Substitutions in a nanobody designed against ferredoxin

The target is ferredoxin from Planctomycetia: MSTATASMQECIQNCQECQTICADMLTSHCLVEGGDHVEQTHVKRMLDCIAACGACIDFMSRNSENHSLYCRACAEICKACAESCEKVGGMEKCVECCRTCEQSCSSMAA

The starting nanobody, numbered sequentially: EVQLVESGGGVVQPGGSLRLSCAASGFDLENYRMSWVRQAPGKGPEWVSWIGFIDSITFYADSVKGRFTISRDNSKNTLYLQMNSLRPEDTALYYCARDVYAGGRRYLDYSSQGTLVTVSS

Modelled complex:
């Protein structure tokens, strides 16, 4: 029998996608564009999102009693990352995946 | 204006194959999660498959695993569903949709009108 619910399994997938997309966008797209894309606040928010998604995946994948705590934090971090991506522009995929991850993590934190 | 237009439906014998297409306009398909949904006569909608923001991240209903393949061609802004080894129970109206995730569940914010697939001998 599955140890994760359907919505938890989807949240894990959302975090996996968000982590991968943010890492790829930061290390390739943002570096090439320069300017606002490499501003310190933006880069830190992207790195925070990458790290938070990784931690959330770890806790959820083994149904940790603490996954809700980390999902709460991850939701806030993804929200800040999405806002940063919207501000700099040209990061629609990153905005969409961060918003998706924010919402699913918020649901897991309830 | 966001539009999704599907094609490729029809009548096919059991064991046959069909390829459904879903052309998107008004947005870049590569930036969104996309789904195929079917509704059999007299039944509610069933989520058949979705493709994530990363093309290798896919989901299939147990009833279609190993027979159906979701894919997309971003240069043509088109989503596909390759349906192999079709069975009479696959008979349904198939439509594609764009997903958003809000409140801990997926929502279809835009969908196509649907194309009928009939599998009969």
């Amino acid at each position: 029998m599955s140890t994760a619910t359907a919505s938890m399994q989807e949240c894990i997938q959302n975090c996996q996608e968000c982590q991968t997309i943010c890492a790829d966008m930061l290390t390739s797209h943002c570096l090439v564009e320069g300017g606002d894309h490499v501003e310190q606040t933006h880069v830190k928010r992207m790195l925070d999102c990458i790290a938070a998604c990784g931690a959330c995946i770890d806790f959820m994948s083994r149904n940790s009693e603490n996954h809700s705590l980390y999902c709460r934090a991850c939701a806030e971090i993804c929200k800040a990352c999405a806002e940063s991506c919207e501000k700099v522009g040209g990061m629609e995929k990153c905005v969409e995946c961060c918003r998706t991850c924010e919402q699913s993590c918020s649901s897991m934190a309830a | 204006e966001v539009q999704l237009v599907e094609s490729g439906g029809g009548v096919v014998q059991p064991g046959g194959s069909l390829r459904l297409s879903c052309a998107a306009s008004g947005f870049d398909l590569e930036n969104y999660r996309m789904s195929w949904v079917r509704q059999a006569p007299g039944k509610g909608p069933e989520w058949v498959s979705w493709i994530g923001f990363i093309d290798s991240i896919t989901f299939y209903a147990d009833s279609v695993k190993g027979r159906f393949t979701i894919s997309r061609d971003n240069s043509k802004n088109t989503l596909y569903l390759q349906m192999n080894s079709l069975r009479p129970e696959d008979t349904a109206l198939y439509y594609c949709a764009r997903d958003v995730y809000a409140g801990g569940r997926r929502y279809l914010d835009y969908s196509s009108q649907g194309t009928l697939v009939t599998v009969s001998s």

All structures and outcomes here are computed predictions, not laboratory measurements.

Do F53P and G103E give the target a stronger partner? The binder's Phe53 rests against target Glu17, Ile21, Glu96 and Cys97, and its Gly103 backbone hydrogen-bonds to target Gln103.

Result: No, a far weaker one is predicted, with no reliable placement, so the start remains the baseline. Losing the ring or constraining either backbone could be responsible.

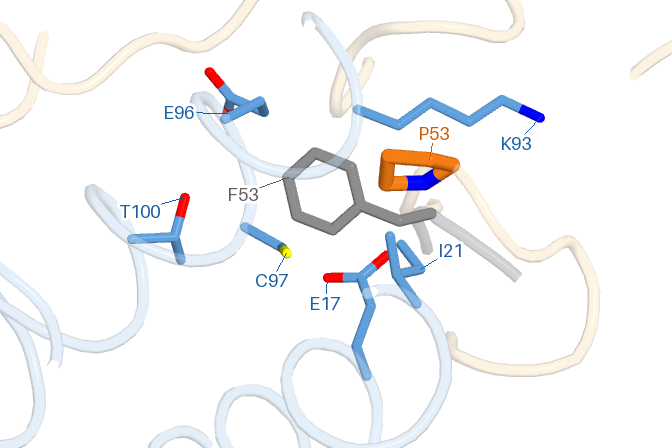
F53P near target Glu17 and Cys97, with the old side chain gray, the new one orange and target residues blue. Throughout, dashed lines are the polar contacts of just the one model drawn; the discussion ignores those that don't recur across predictions.

Would E30Q, N31H and Y101R make the binder better? Glu30 and Asn31 graze target Lys93, while Tyr101 lies against target Thr100, Gln103 and Ser104.

Result: Probably not; it looks far worse, and its position is uncertain. Tyr101 has the most contact to lose, making its replacement the leading suspect.

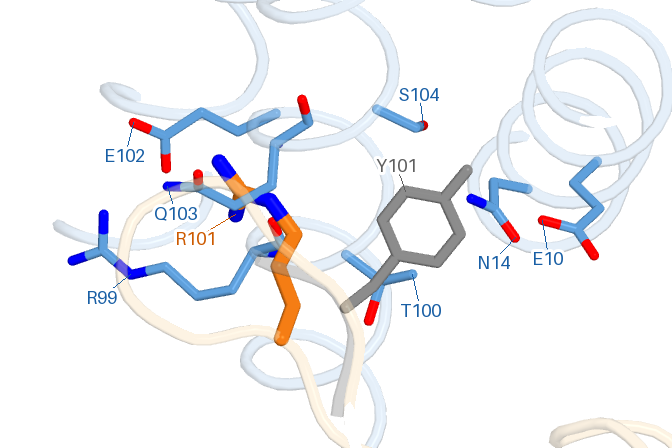
Y101R, overlaid on the earlier pose, near target Thr100 and Gln103.

What would you expect from I54T, Y101N and G103D? Ile54 touches target Glu17, Thr20 and Ile21; the other two meet target Gln103.

Result: Expect weaker binding. No convincing complex emerges, perhaps because small polar side chains cover the target's helices poorly.

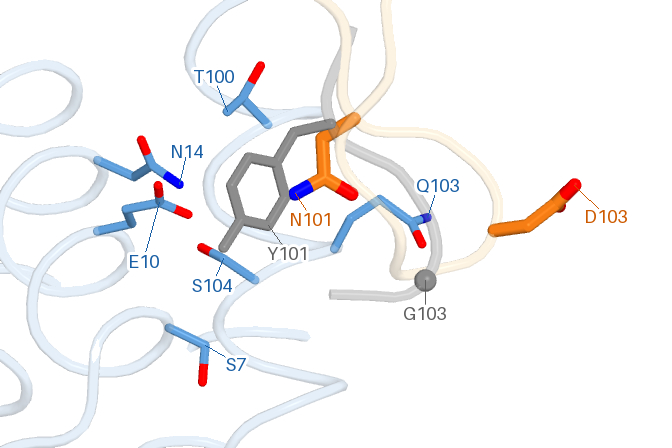
Y101N and G103D, overlaid on the earlier pose, near target Thr100 and Gln103.

Do F53H, Y101Q and G103Q make a stronger partner? This step changes the ring beside target Ile21 and both residues meeting target Gln103.

Result: No, a weaker one is predicted, without a dependable pose. Polar replacements may not reproduce the original aromatic packing.

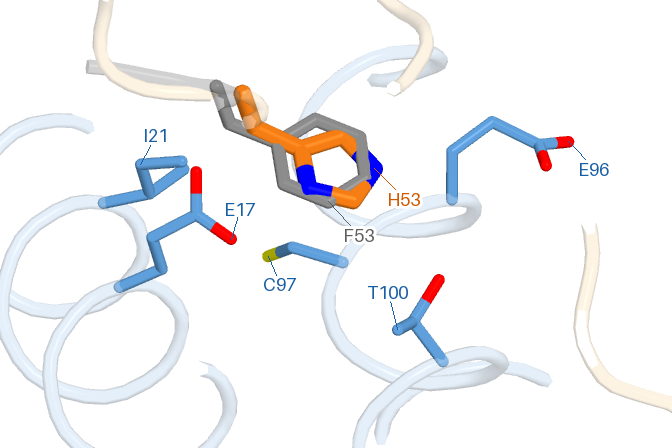
F53H near target Glu17, Ile21 and Cys97.

Would W50L and Y101F improve the binder? Trp50 leans on target Gln13, and Tyr101 on the target helix around Thr100.

Result: Probably, yes, and this becomes the baseline. The binder shifts: Phe101 keeps tyrosine's partners and adds target Ala6 and Glu10, Phe59 reaches target Gln13, and Leu50 makes no lasting contact. The new packing may help, though neither substitution is tested alone.

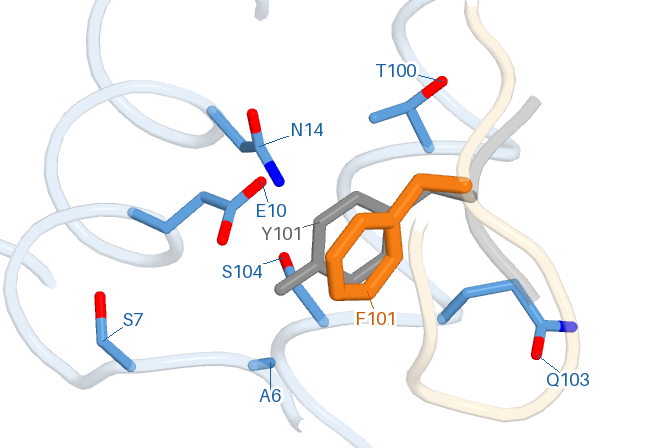
Y101F near target Ala6, Glu10 and Thr100.

What should follow from R33K, G52H and G104Y? Arg33 forms a salt bridge with target Glu10 and a hydrogen bond with target Asn14; both glycines only skim the surface.

Result: Expect much weaker binding, with no clear docking position. Rings may not fit where the glycines sit.

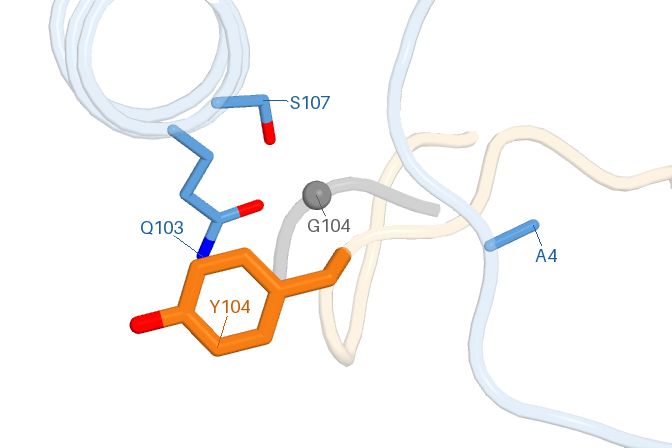
G104Y near target Ala4, Gln103 and Ser107.

Does the target gain a stronger partner from N31K and I54H? Asn31 contacts target Glu92 and Lys93, and Ile54 covers target Thr20 and Ile21.

Result: No, a weaker one is predicted, its placement unresolved. Lysine may repel target Lys93, and histidine may suit the nonpolar patch less well.

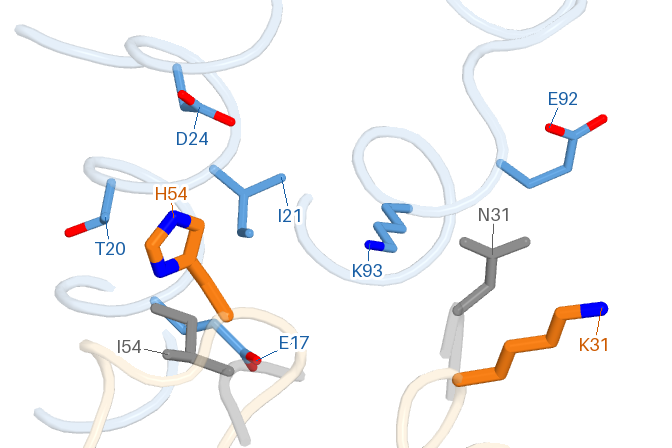
I54H and N31K near target Thr20, Ile21 and Lys93.

Would R33K and L108Y help? Arg33 holds target Glu10 and Asn14, while Leu108 brushes target Met1 and Ser2.

Result: Probably not; it looks about unchanged, and the baseline stays. Lys33 keeps the hydrogen bond and moves its salt bridge to target Glu17, while Tyr108 remains peripheral. This suggests the glycine substitutions caused the earlier drop involving R33K.

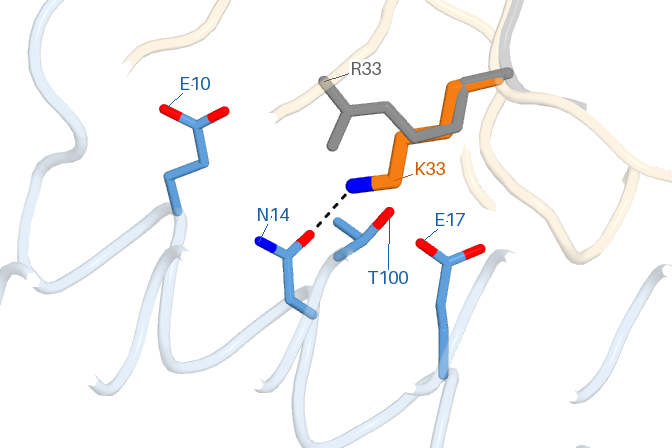
R33K near target Glu10, Asn14 and Glu17.

What would you expect from R105N, R106Y and Y107F? Arg105 touches target Thr3, Arg106 bonds with target Ala4 and Glu10, and Tyr107 makes only glancing contact.

Result: Expect far weaker binding. No trustworthy pose appears, plausibly because removing both arginines reduces attraction to this acidic surface.

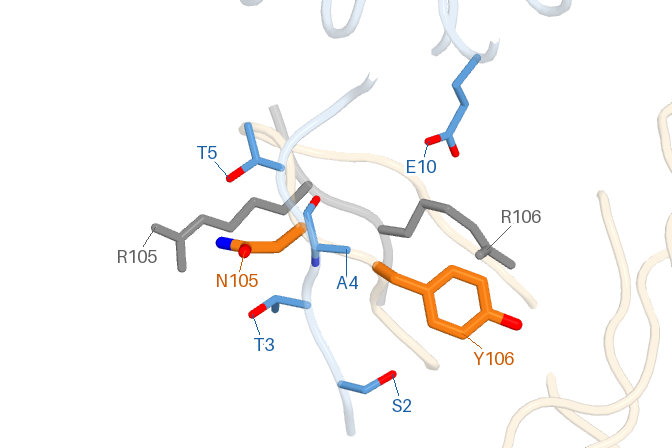
R106Y and R105N, overlaid on the earlier pose, near target Thr3 and Glu10.

Do L29I, E30K and L50W yield a stronger partner? Neither leucine consistently reaches the target, and Glu30 grazes target Lys93.

Result: Yes, a stronger one is predicted, and all three carry forward. The pose shifts, with the restored Trp50 hydrogen-bonding to target Glu10 and resting on target Gln13, and Arg33 pairing with target Glu17. Ile29 and Lys30 add no contacts, so tryptophan's large ring and NH offer a plausible but unproven explanation.

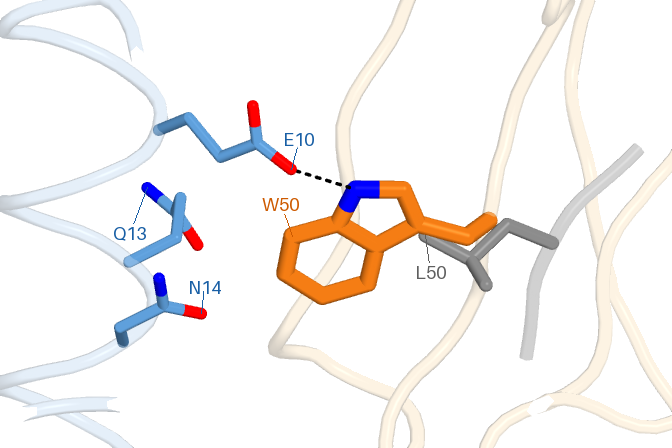
L50W near target Glu10, Gln13 and Asn14.

Would G52P and F59L make the binder better? Gly52 just reaches target Glu17, and Phe59 now covers target Gln9 and Glu10.

Result: Probably not; it looks much worse and cannot be placed reliably. Proline may distort the loop, while leucine lacks phenylalanine's flat face.

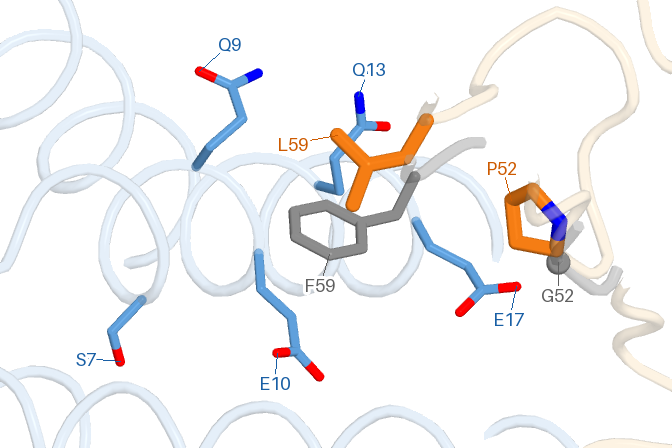
F59L and G52P near target Gln9, Glu10 and Glu17.

What about G52Y and F59S, replacing the same residues beside target Glu17, Gln9 and Glu10?

Result: Expect much weaker binding, again without a settled pose. Crowding at binder position 52, lost packing at 59, or both could explain it.

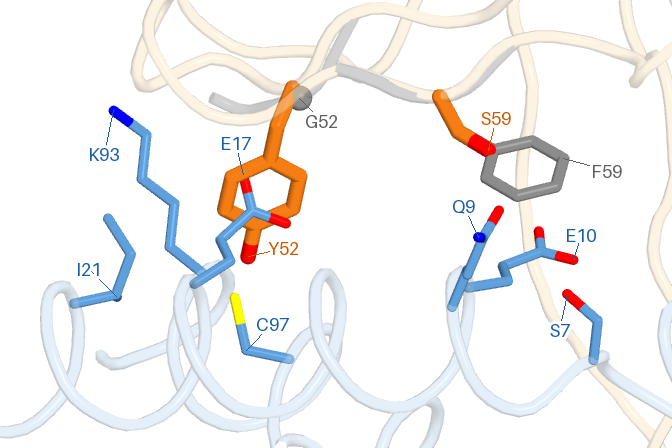
G52Y and F59S, overlaid on the earlier pose, near target Gln9 and Glu17.

Do N31D and Y107A produce a stronger partner? Asn31 hydrogen-bonds to target Lys93, and Tyr107 brushes target Met1.

Result: Yes, a stronger one is predicted, and it becomes the baseline. Asp31 forms a salt bridge with target Lys93, Ala107 has no persistent contact, and Phe101 gains a backbone hydrogen bond to target Glu96. The charge pair probably helps, though its effect is not isolated.

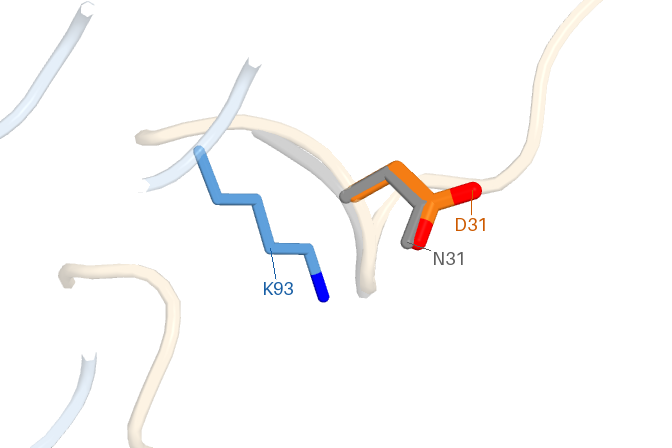
N31D beside target Lys93.

Would I54V and I57H be an improvement? Ile54 sits against target Thr20 and Ile21, and Ile57 against target Gln13, Gln16 and Glu17.

Result: Probably not; it looks worse. Val54 keeps its backbone bond to target Glu17 but loses the packing, and His57 trades target Gln13 for Thr20. Valine may simply be too short.

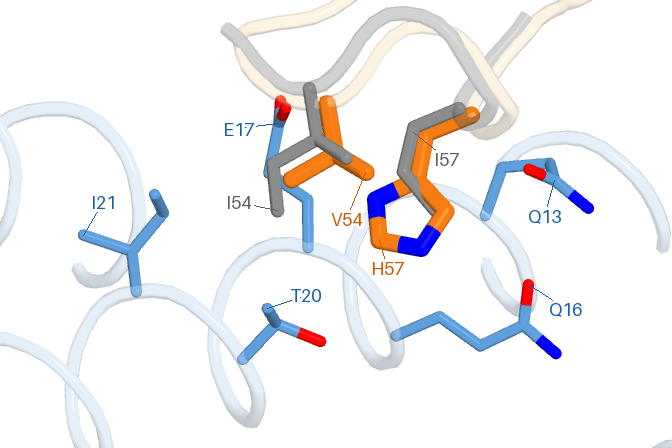
I57H and I54V near target Gln16, Thr20 and Ile21.

What should K30R, F59L and R106Y do? Lys30 skims target Lys93, Phe59 covers target Gln9 and Glu10, and Arg106 now bonds with target Glu96 and Thr100.

Result: Expect far weaker binding. Tyr106 touches target Thr100 but makes neither bond, Leu59 trades target Gln9 for Gln13, and Arg30 stays marginal. Arg33 swings from target Asn14 to Glu96 and Thr100, and Trp50 loses target Glu10, suggesting widespread disruption.

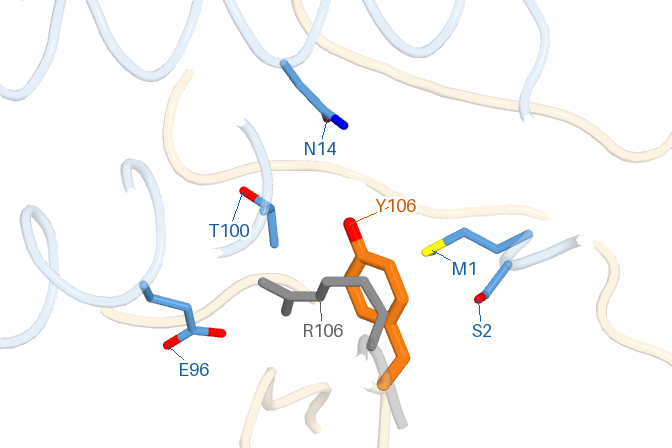
R106Y near target Glu96 and Thr100.

Do D31N and F101Y give a stronger partner? Asp31 pairs with target Lys93, while Phe101 lies along target Arg99, Thr100 and Gln103.

Result: No, a weaker one is predicted. Tyr101 keeps that packing but loses the backbone bond to target Glu96, and neutral Asn31 loses the salt bridge. Either loss could matter.

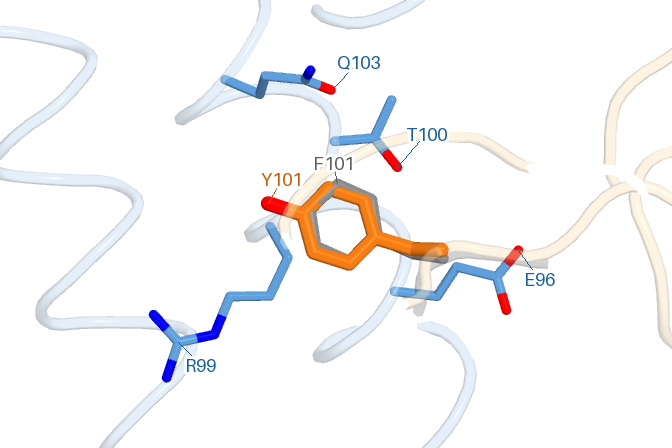
F101Y near target Glu96, Arg99 and Gln103.

Would F53R and F101T make the binder better? Phe53 nestles among target Glu17, Lys93, Glu96 and Cys97, and Phe101 covers target Thr100.

Result: Probably not; it looks far worse, with no credible pose. Even beside glutamates, added positive charge apparently cannot offset losing both rings.

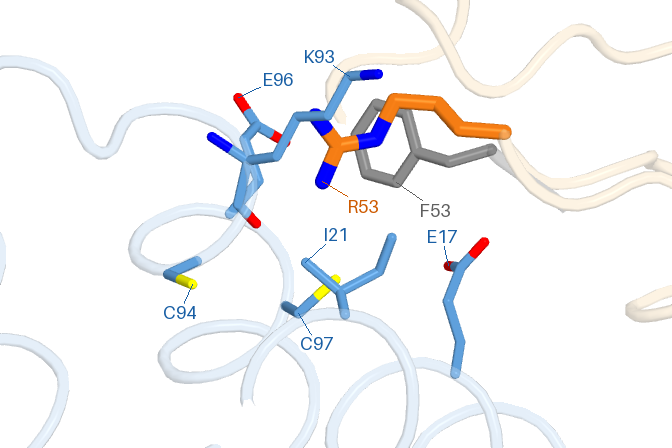
F53R, overlaid on the earlier pose, near target Glu17, Lys93 and Glu96.

What would you expect from F59R and R105L? Phe59 rests on target Gln9 and Glu10, and Arg105 grazes target Gln103.

Result: Expect much weaker binding. Arg59 hydrogen-bonds to the target's Gln13 and Ala6 backbone, and Leu105 stays peripheral, but Trp50 loses its contacts. The new bonds may not repay that loss.

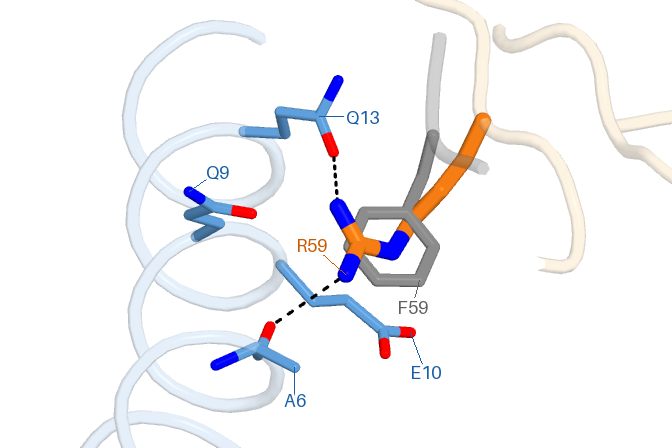
F59R near target Ala6, Glu10 and Gln13.

The best design overall carries L29I, E30K, N31D, Y101F and Y107A, ranks far above the start, and has a confidently predicted interface: EVQLVESGGGVVQPGGSLRLSCAASGFDIKDYRMSWVRQAPGKGPEWVSWIGFIDSITFYADSVKGRFTISRDNSKNTLYLQMNSLRPEDTALYYCARDVFAGGRRALDYSSQGTLVTVSS

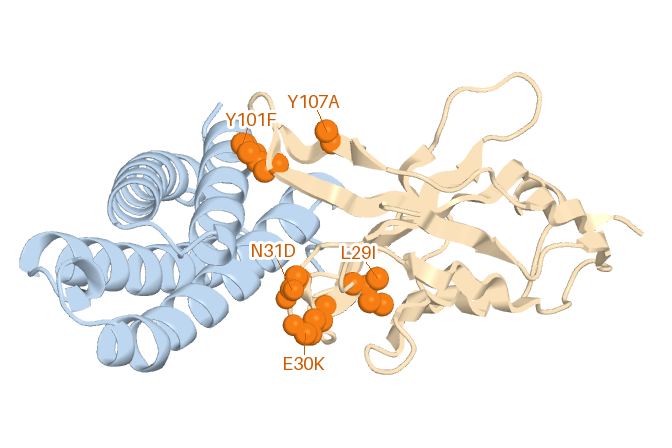
The final complex, with the target pale blue, the binder pale orange and side chains differing from the start as orange spheres.

The predictions favor a binder that lays aromatic rings against the target's helices: Trp50 and Phe59 around target Glu10, Phe53 between target Glu17 and Cys97, and Phe101 beside target Thr100. Ile54 and Ile57 extend that packing from target Gln13 to Ile21. Complementary charges complete the interface, with Asp31 facing target Lys93, Arg106 facing target Glu96, and arginine or perhaps lysine at binder position 33 facing target Asn14 and Glu17.

Because every step combines substitutions, single-position lessons remain inferences. Still, the predictions argue against replacing the rings with polar residues, shortening Ile54, removing Arg106's charge, or putting proline or a bulky side chain in place of Gly52.